# A nanobody against a sigma-70 region 4 domain

The nanobody covers a mostly helical surface where charged side chains lie beside a hydrophobic patch. The target is an RNA polymerase sigma-70 region 4 domain-containing protein from the Terrabacteria group. Every structure and binding effect described here is predicted by computation, not measured.

Target sequence: MDVTRKRARAWLRMCSRIELDRAMEEARLTEQQREVIELMFTRGLSVVAIKLRCNMDESTVKRILARSYDKIYNVIM

Starting nanobody, numbered sequentially: EVQLVESGGGLVQPGGSLRLSCTTSTSDVFVKNMGWYRQAPGKQRELVASIGLLGDTKYADSMKGRFTISRDNARNTVFLEMNNLTTEDTAVYYCNALLRIRGRPLQYYWGQGTQVTVSS

Modelled complex:
Amino acid sequence: MDVTRKRARAWLRMCSRIELDRAMEEARLTEQQREVIELMFTRGLSVVAIKLRCNMDESTVKRILARSYDKIYNVIM
Amino acid sequence: EVQLVESGGGLVQPGGSLRLSCTTSTSDVFVKNMGWYRQAPGKQRELVASIGLLGDTKYADSMKGRFTISRDNARNTVFLEMNNLTTEDTAVYYCNALLRIRGRPLQYYWGQGTQVTVSS
């Protein structure tokens, strides 16, 4: 995972719920992207748990996360 | 409408310290960047320090090492710790923020300023 995605993930781990909601709206995350981000960063689910809950494969979860990180980084940088 | 509310200014002796703070009047904003500028009488407004959402800071060369900017992103609040003040630091200090109000464009907003006076 590249440096910008790692920075976005680090920020998401530390931000408040209010900041998270604002950033997701600013970044124009899709409904699916928002759901995956919320499951990981507010409910603490792993990639494996998210795939089972959302009935998708692990690579699809990782791709959704990666795109979400790119969108978040573009608004917080 | 949003306002930036500054506090912490005042009169201090040379060598003293002050802590400025600035908060948005509402939490319903996306605050991308916050910072401090100052303007001494007869001089142009100049950057003191700025800080982004990722914590990246920028300082004017003359403030390096004496001033520290920080922010509490949850409260949309920015701080400026000013140490070892001299009479040359006497100025009005302005809070500045790059933010978006829901449904409006991302743009800069300014506080009304807080006076810092360094005098014997």

Initially, binder Phe30, Leu53 and Leu54 supply hydrophobic packing, while binder Asp28, Asp56, Arg100 and Arg102 form salt bridges. Each variant is built from, and compared with, the best design so far, called the reference.

1. Binder Arg102, in CDR3, forms a salt bridge with target Glu25. What does Arg102 to Leu do? The variant comes out behind in the prediction. It has no reliable pose, but losing the charge pair is a likely cause.

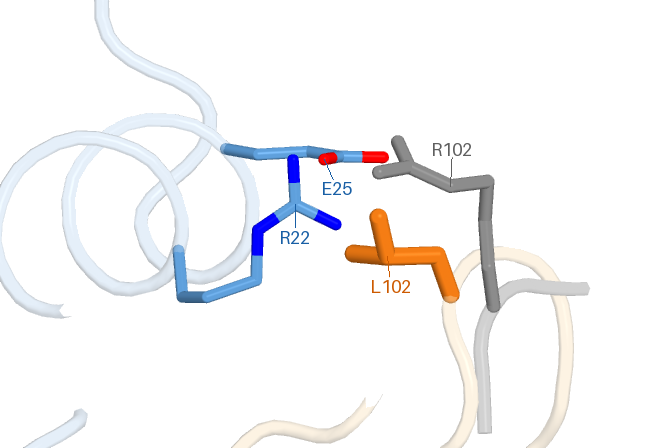
Arg102 to Leu on the reference pose, with the old side chain gray, the new one orange, and target Arg22 and Glu25 blue. Dashes in these pictures mark polar contacts in a single prediction; the discussion ignores those that don't recur across predictions.

2. Binder Val29 grazes target Arg22, binder Phe30 lies against target Arg22, Ala23, Glu26 and Val75, and binder Arg100 pairs with Glu26. How do Val29 to Leu, Phe30 to Leu and Arg100 to Lys fare together? They are predicted to impair binding, and the pose is uncertain. Losing the ring or shortening the cation could matter, but neither is isolated.

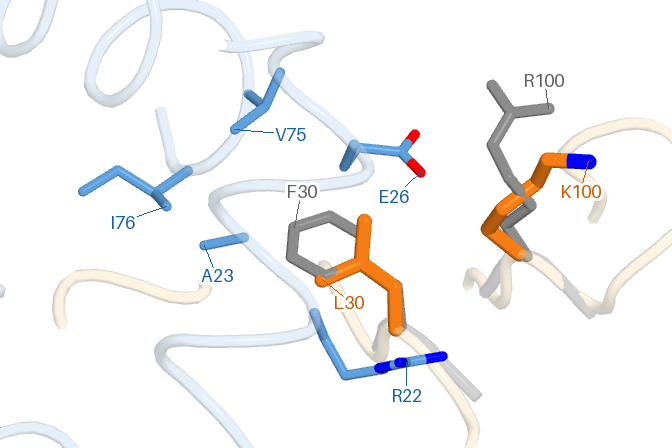
Phe30 to Leu and Arg100 to Lys on the reference pose, with target Arg22, Glu26 and Val75.

3. What follows from Ser27 to Asp, Leu53 to Tyr and Arg100 to Ile? Ser27 has no stable partner, Leu53 makes a backbone hydrogen bond to target Trp11 and touches Ile76, and Arg100 pairs with target Glu26. The calculation disfavors the set. No dependable pose emerges, and the lost salt bridge is only one possible cause.

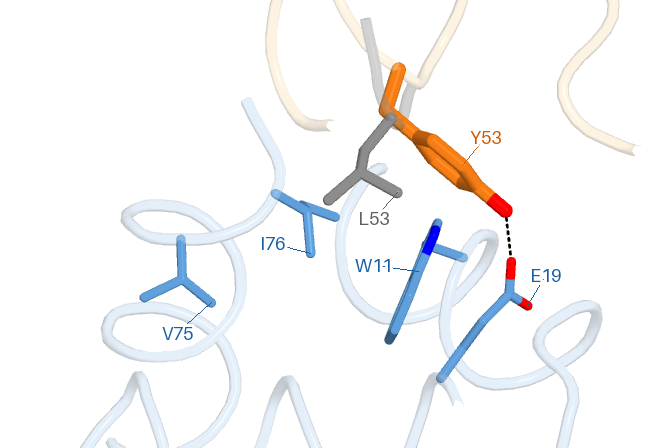
Leu53 to Tyr, with target Trp11, Glu19, Val75 and Ile76.

4. Binder Lys32, in CDR1, brushes target Asn74, Val75 and Met77. What is the effect of Lys32 to Arg? It is predicted to impair binding. The charge is retained and the new placement is uncertain, so the contacts offer no explanation.

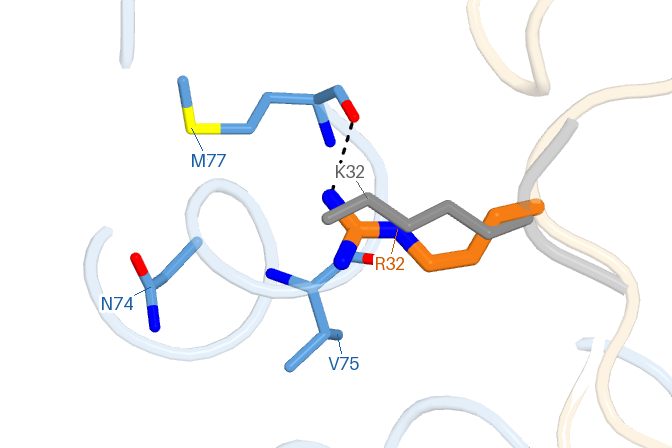
Lys32 to Arg, with target Asn74, Val75 and Met77.

5. How does Lys32 to Leu fare beside the same three target residues? It comes out behind in the prediction. The model settles on no clear pose; perhaps this site has a use for lysine's amino group.

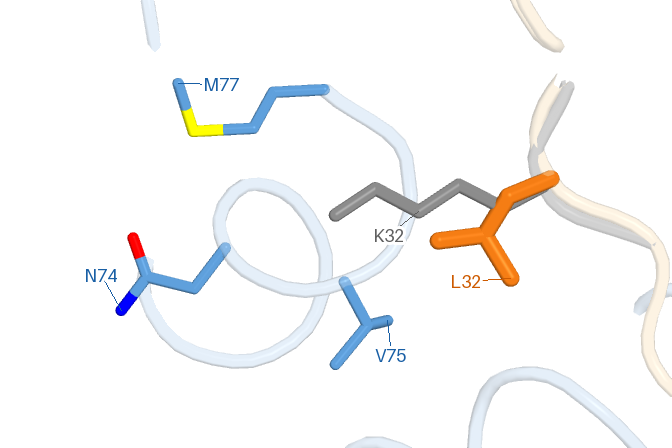
Lys32 to Leu on the reference pose, with target Asn74, Val75 and Met77.

6. Binder Phe30 rests on the target around Ala23, Lys32 skims the target's C-terminal end, and binder Asp56 pairs with target Arg7. What about Phe30 to Trp, Lys32 to Ala and Asp56 to Arg? The combination is disfavored by the calculation. Its contacts are unresolved, though repulsion from Arg7 or crowding by the larger ring could contribute.

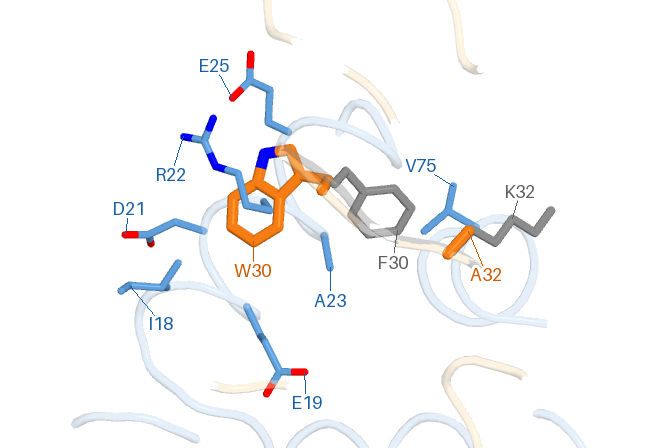
Phe30 to Trp and Lys32 to Ala on the reference pose, with target Arg22, Ala23 and Val75.

7. Binder Arg100 both lies against target Glu26 and forms a salt bridge with it. What happens with Arg100 to Asn alone? The prediction puts it behind, without a trustworthy pose. Short, neutral asparagine probably lacks the reach and charge that suit the glutamate.

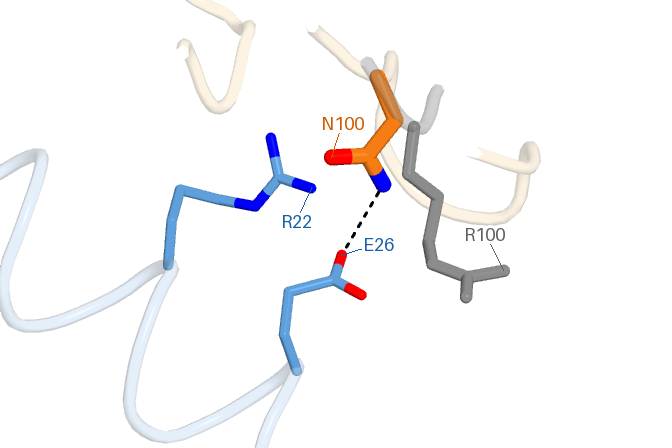
Arg100 to Asn, with target Arg22 and Glu26.

8. What do Phe30 to Ser, Leu53 to Phe and Leu54 to Ile do? Phe30 covers target Ala23 and Val75, Leu53 meets target Trp11 and Ile76, and Leu54 touches target Arg7, Trp11, Tyr73 and Ile76. The trio is predicted to impair binding. The pose is unclear; reshaping three packing residues may spoil the fit, but none can be singled out.

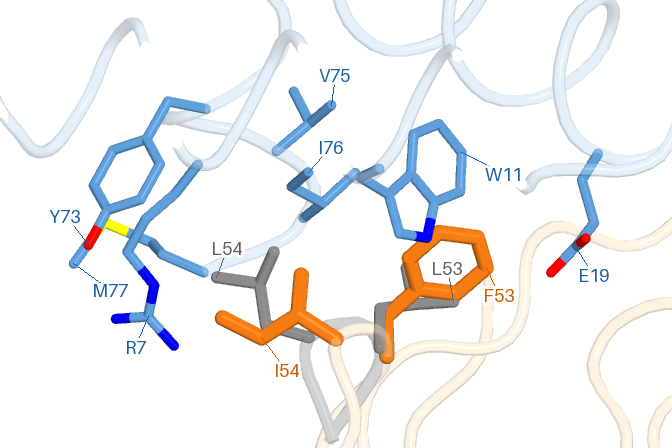
Leu54 to Ile and Leu53 to Phe on the reference pose, with target Trp11, Tyr73 and Ile76.

9. Binder Arg104, in CDR3, has no lasting target contact. Does Arg104 to Gly matter? It comes out ahead in the prediction and replaces the starting design as the reference. Glycine has no partner either, so contacts do not explain the gain; altered loop flexibility is one possibility.

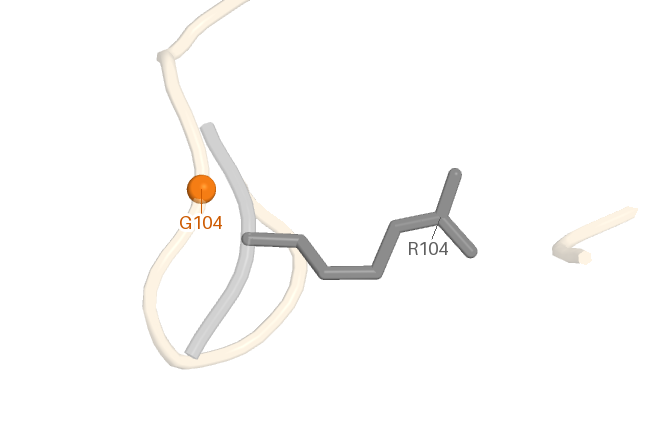
Arg104 to Gly, with no target residue near enough to draw.

10. Binder Gly52, in CDR2, makes no stable contact. What does Gly52 to Asn bring? It is predicted to improve binding greatly and is carried forward. Asn52 rests against target Met77. Binder Lys32 gains a hydrogen bond to the backbone of target Asn74, binder Leu53 a backbone-to-backbone bond with target Ile76, and binder Leu54 packing against target Arg7. The added side chain plausibly helps seat both loops against the target's C-terminal end.

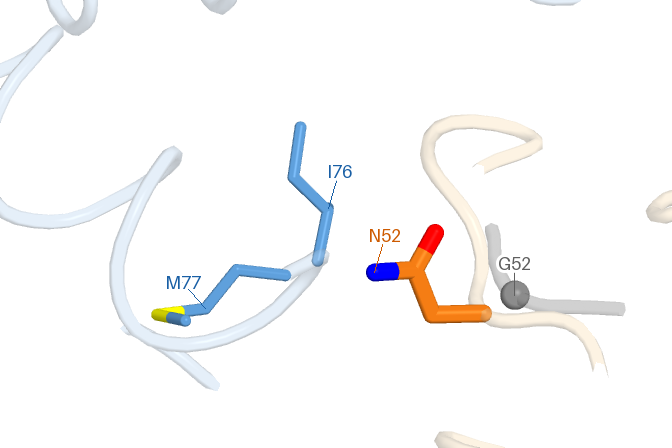
Gly52 to Asn, with target Ile76 and Met77.

11. Binder Lys32 now hydrogen-bonds to the backbone of target Asn74 and Val75. How does Lys32 to Arg fare in this setting? It comes out about level in the prediction, and the reference keeps lysine. Arginine preserves those bonds and leans on Val75, and binder Phe30 gains contact with target Ala23. However, binder framework residues Asn73 and Ala74 lose backbone hydrogen bonds to target Arg22, so gains and losses may cancel.

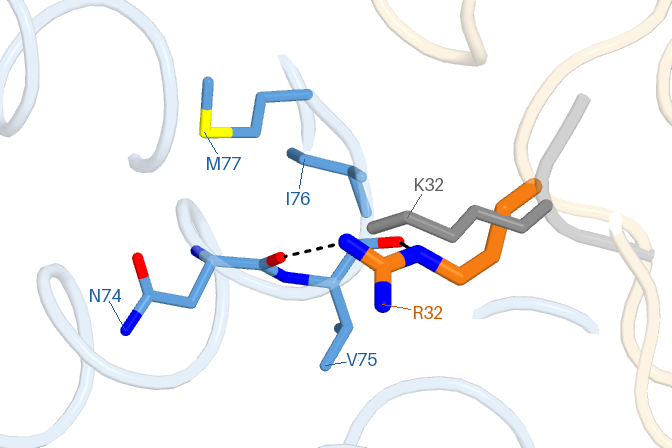
Lys32 to Arg, with target Asn74, Val75, Ile76 and Met77.

12. In the current reference, neither binder Asp28 nor Leu99 holds a steady contact. What comes of Asp28 to Ser with Leu99 to Ile? The calculation favors the pair, and both are kept. Neither new residue engages the target, leaving the gain unexplained by contacts.

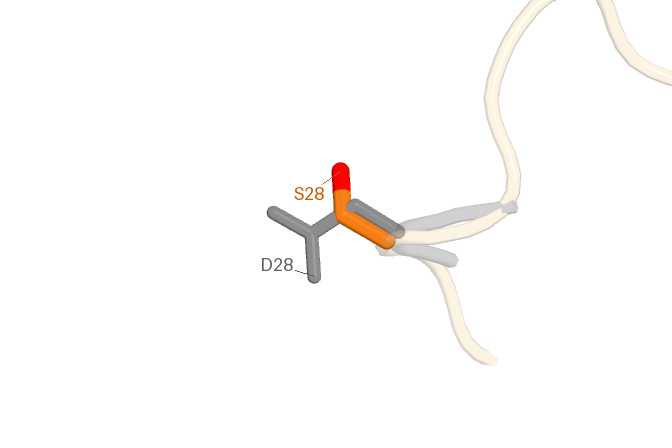
Asp28 to Ser, with no target residue near enough to draw.

13. In CDR1, Ser27 grazes target Arg22, Ser28 has no partner, and Asn33 brushes target Met77. What about Ser27 to Tyr, Ser28 to Asn and Asn33 to Val? This variant is predicted to improve binding and becomes the reference. None of the new side chains makes a lasting contact, but binder Lys32 now bonds to the backbone of target Met77 as well as Asn74 and Val75. The replacements may act indirectly by positioning that lysine.

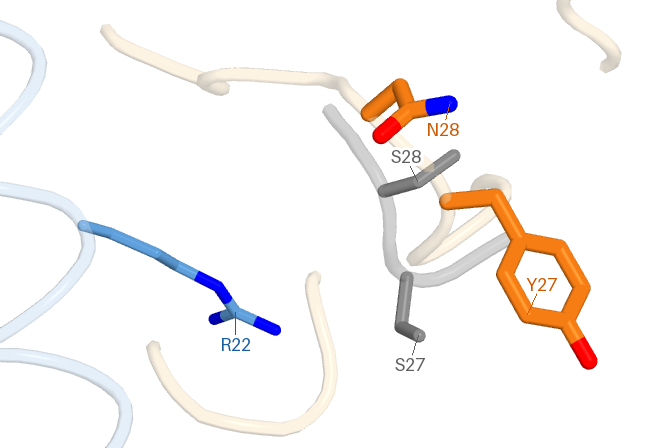
Ser27 to Tyr and Ser28 to Asn, with target Arg22.

14. Binder Asn52 touches target Met77, binder Leu53 engages target Trp11 and Ile76, and binder Arg102 pairs with target Glu25. What follows from Asn52 to Asp, Leu53 to Glu and Arg102 to Asn? The variant falls far behind in the prediction and cannot be placed reliably. Carboxylates beside a hydrophobic patch and a lost salt bridge are both plausible costs.

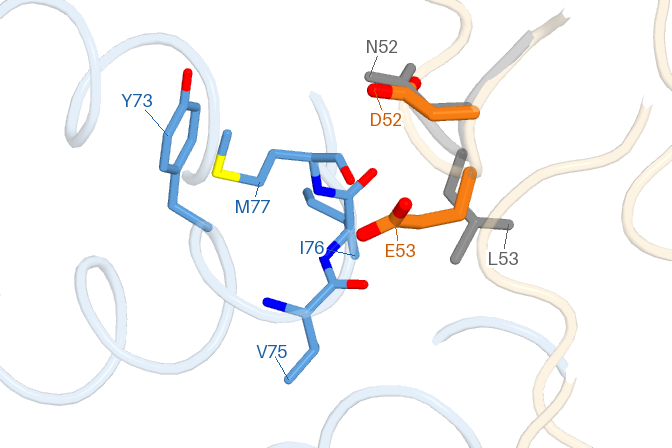
Leu53 to Glu and Asn52 to Asp on the reference pose, with target Tyr73, Ile76 and Met77.

15. Binder Arg100 still pairs with target Glu26. What does Arg100 to Leu do? It is strongly disfavored by the calculation. No firm pose results, suggesting that a hydrocarbon side chain cannot substitute for the charge pair.

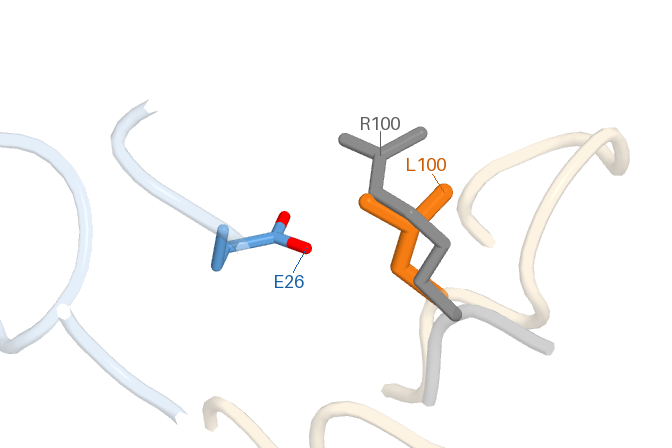
Arg100 to Leu on the reference pose, with target Glu26.

16. Binder Lys32 donates hydrogen bonds to the backbone of target Asn74, Val75 and Met77. How does Lys32 to Met compare? It is predicted to impair binding severely. Methionine lies against Val75 and binder Phe30 gains contact with target Ala23, but the lysine's bonds vanish. Since methionine is similar in size, the charged donor is probably what counts at this helix end.

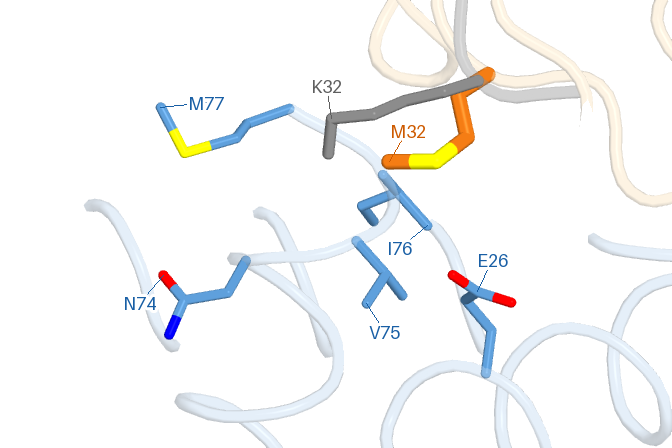
Lys32 to Met, with target Asn74, Val75 and Met77.

17. What happens when Arg100 to Tyr changes the binder's salt-bridge partner for target Glu26? The variant comes out far behind in the prediction, with its contacts undetermined. Tyrosine can donate a hydrogen bond but, like asparagine and leucine, lacks the positive charge this site appears to prefer.

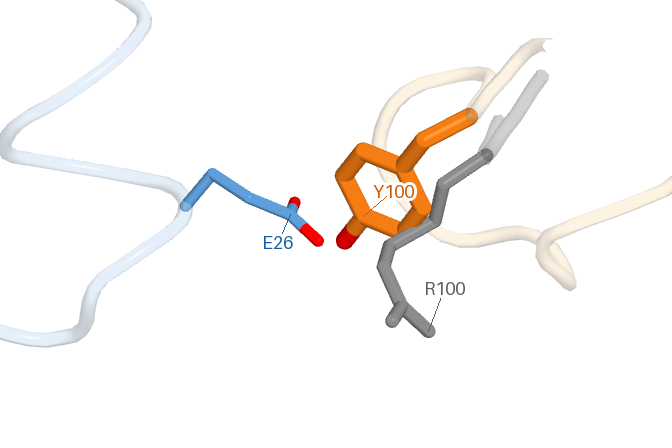
Arg100 to Tyr, with target Glu26.

The best design is variant 13, far ahead of the start in the prediction. It carries Ser27 to Tyr, Asp28 to Asn, Asn33 to Val, Gly52 to Asn, Leu99 to Ile and Arg104 to Gly.

Final sequence: EVQLVESGGGLVQPGGSLRLSCTTSTYNVFVKVMGWYRQAPGKQRELVASINLLGDTKYADSMKGRFTISRDNARNTVFLEMNNLTTEDTAVYYCNALIRIRGGPLQYYWGQGTQVTVSS

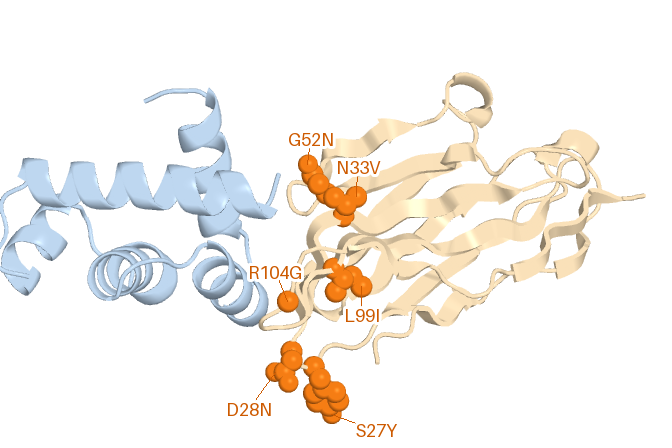
The final complex, with the target pale blue, the binder pale orange, and side chains that differ from the start as orange spheres.

The predictions favor a binder that grips the target's C-terminal end, with Asn52 against target Met77 and a long, positively charged donor at binder position 32 reaching the target backbone. Lysine serves there, while arginine matches it in only one of two settings. The calculation also favors binder Arg100 and Arg102 opposite target Glu26 and Glu25.

The modelled interface retains binder Phe30 against target Arg22, Glu26 and Val75, and binder Leu53 and Leu54 on the patch around target Trp11 and Ile76. Binder Asp56 pairs with target Arg7. These four positions change only in combinations, so their individual needs are less certain. Framework Asn73 and Ala74 add hydrogen bonds around target Glu19 and Arg22. The predictions argue against neutral residues at binder positions 32, 100 and 102 and, more tentatively, against acids at 52 and 53 or reshaping the hydrophobic contacts.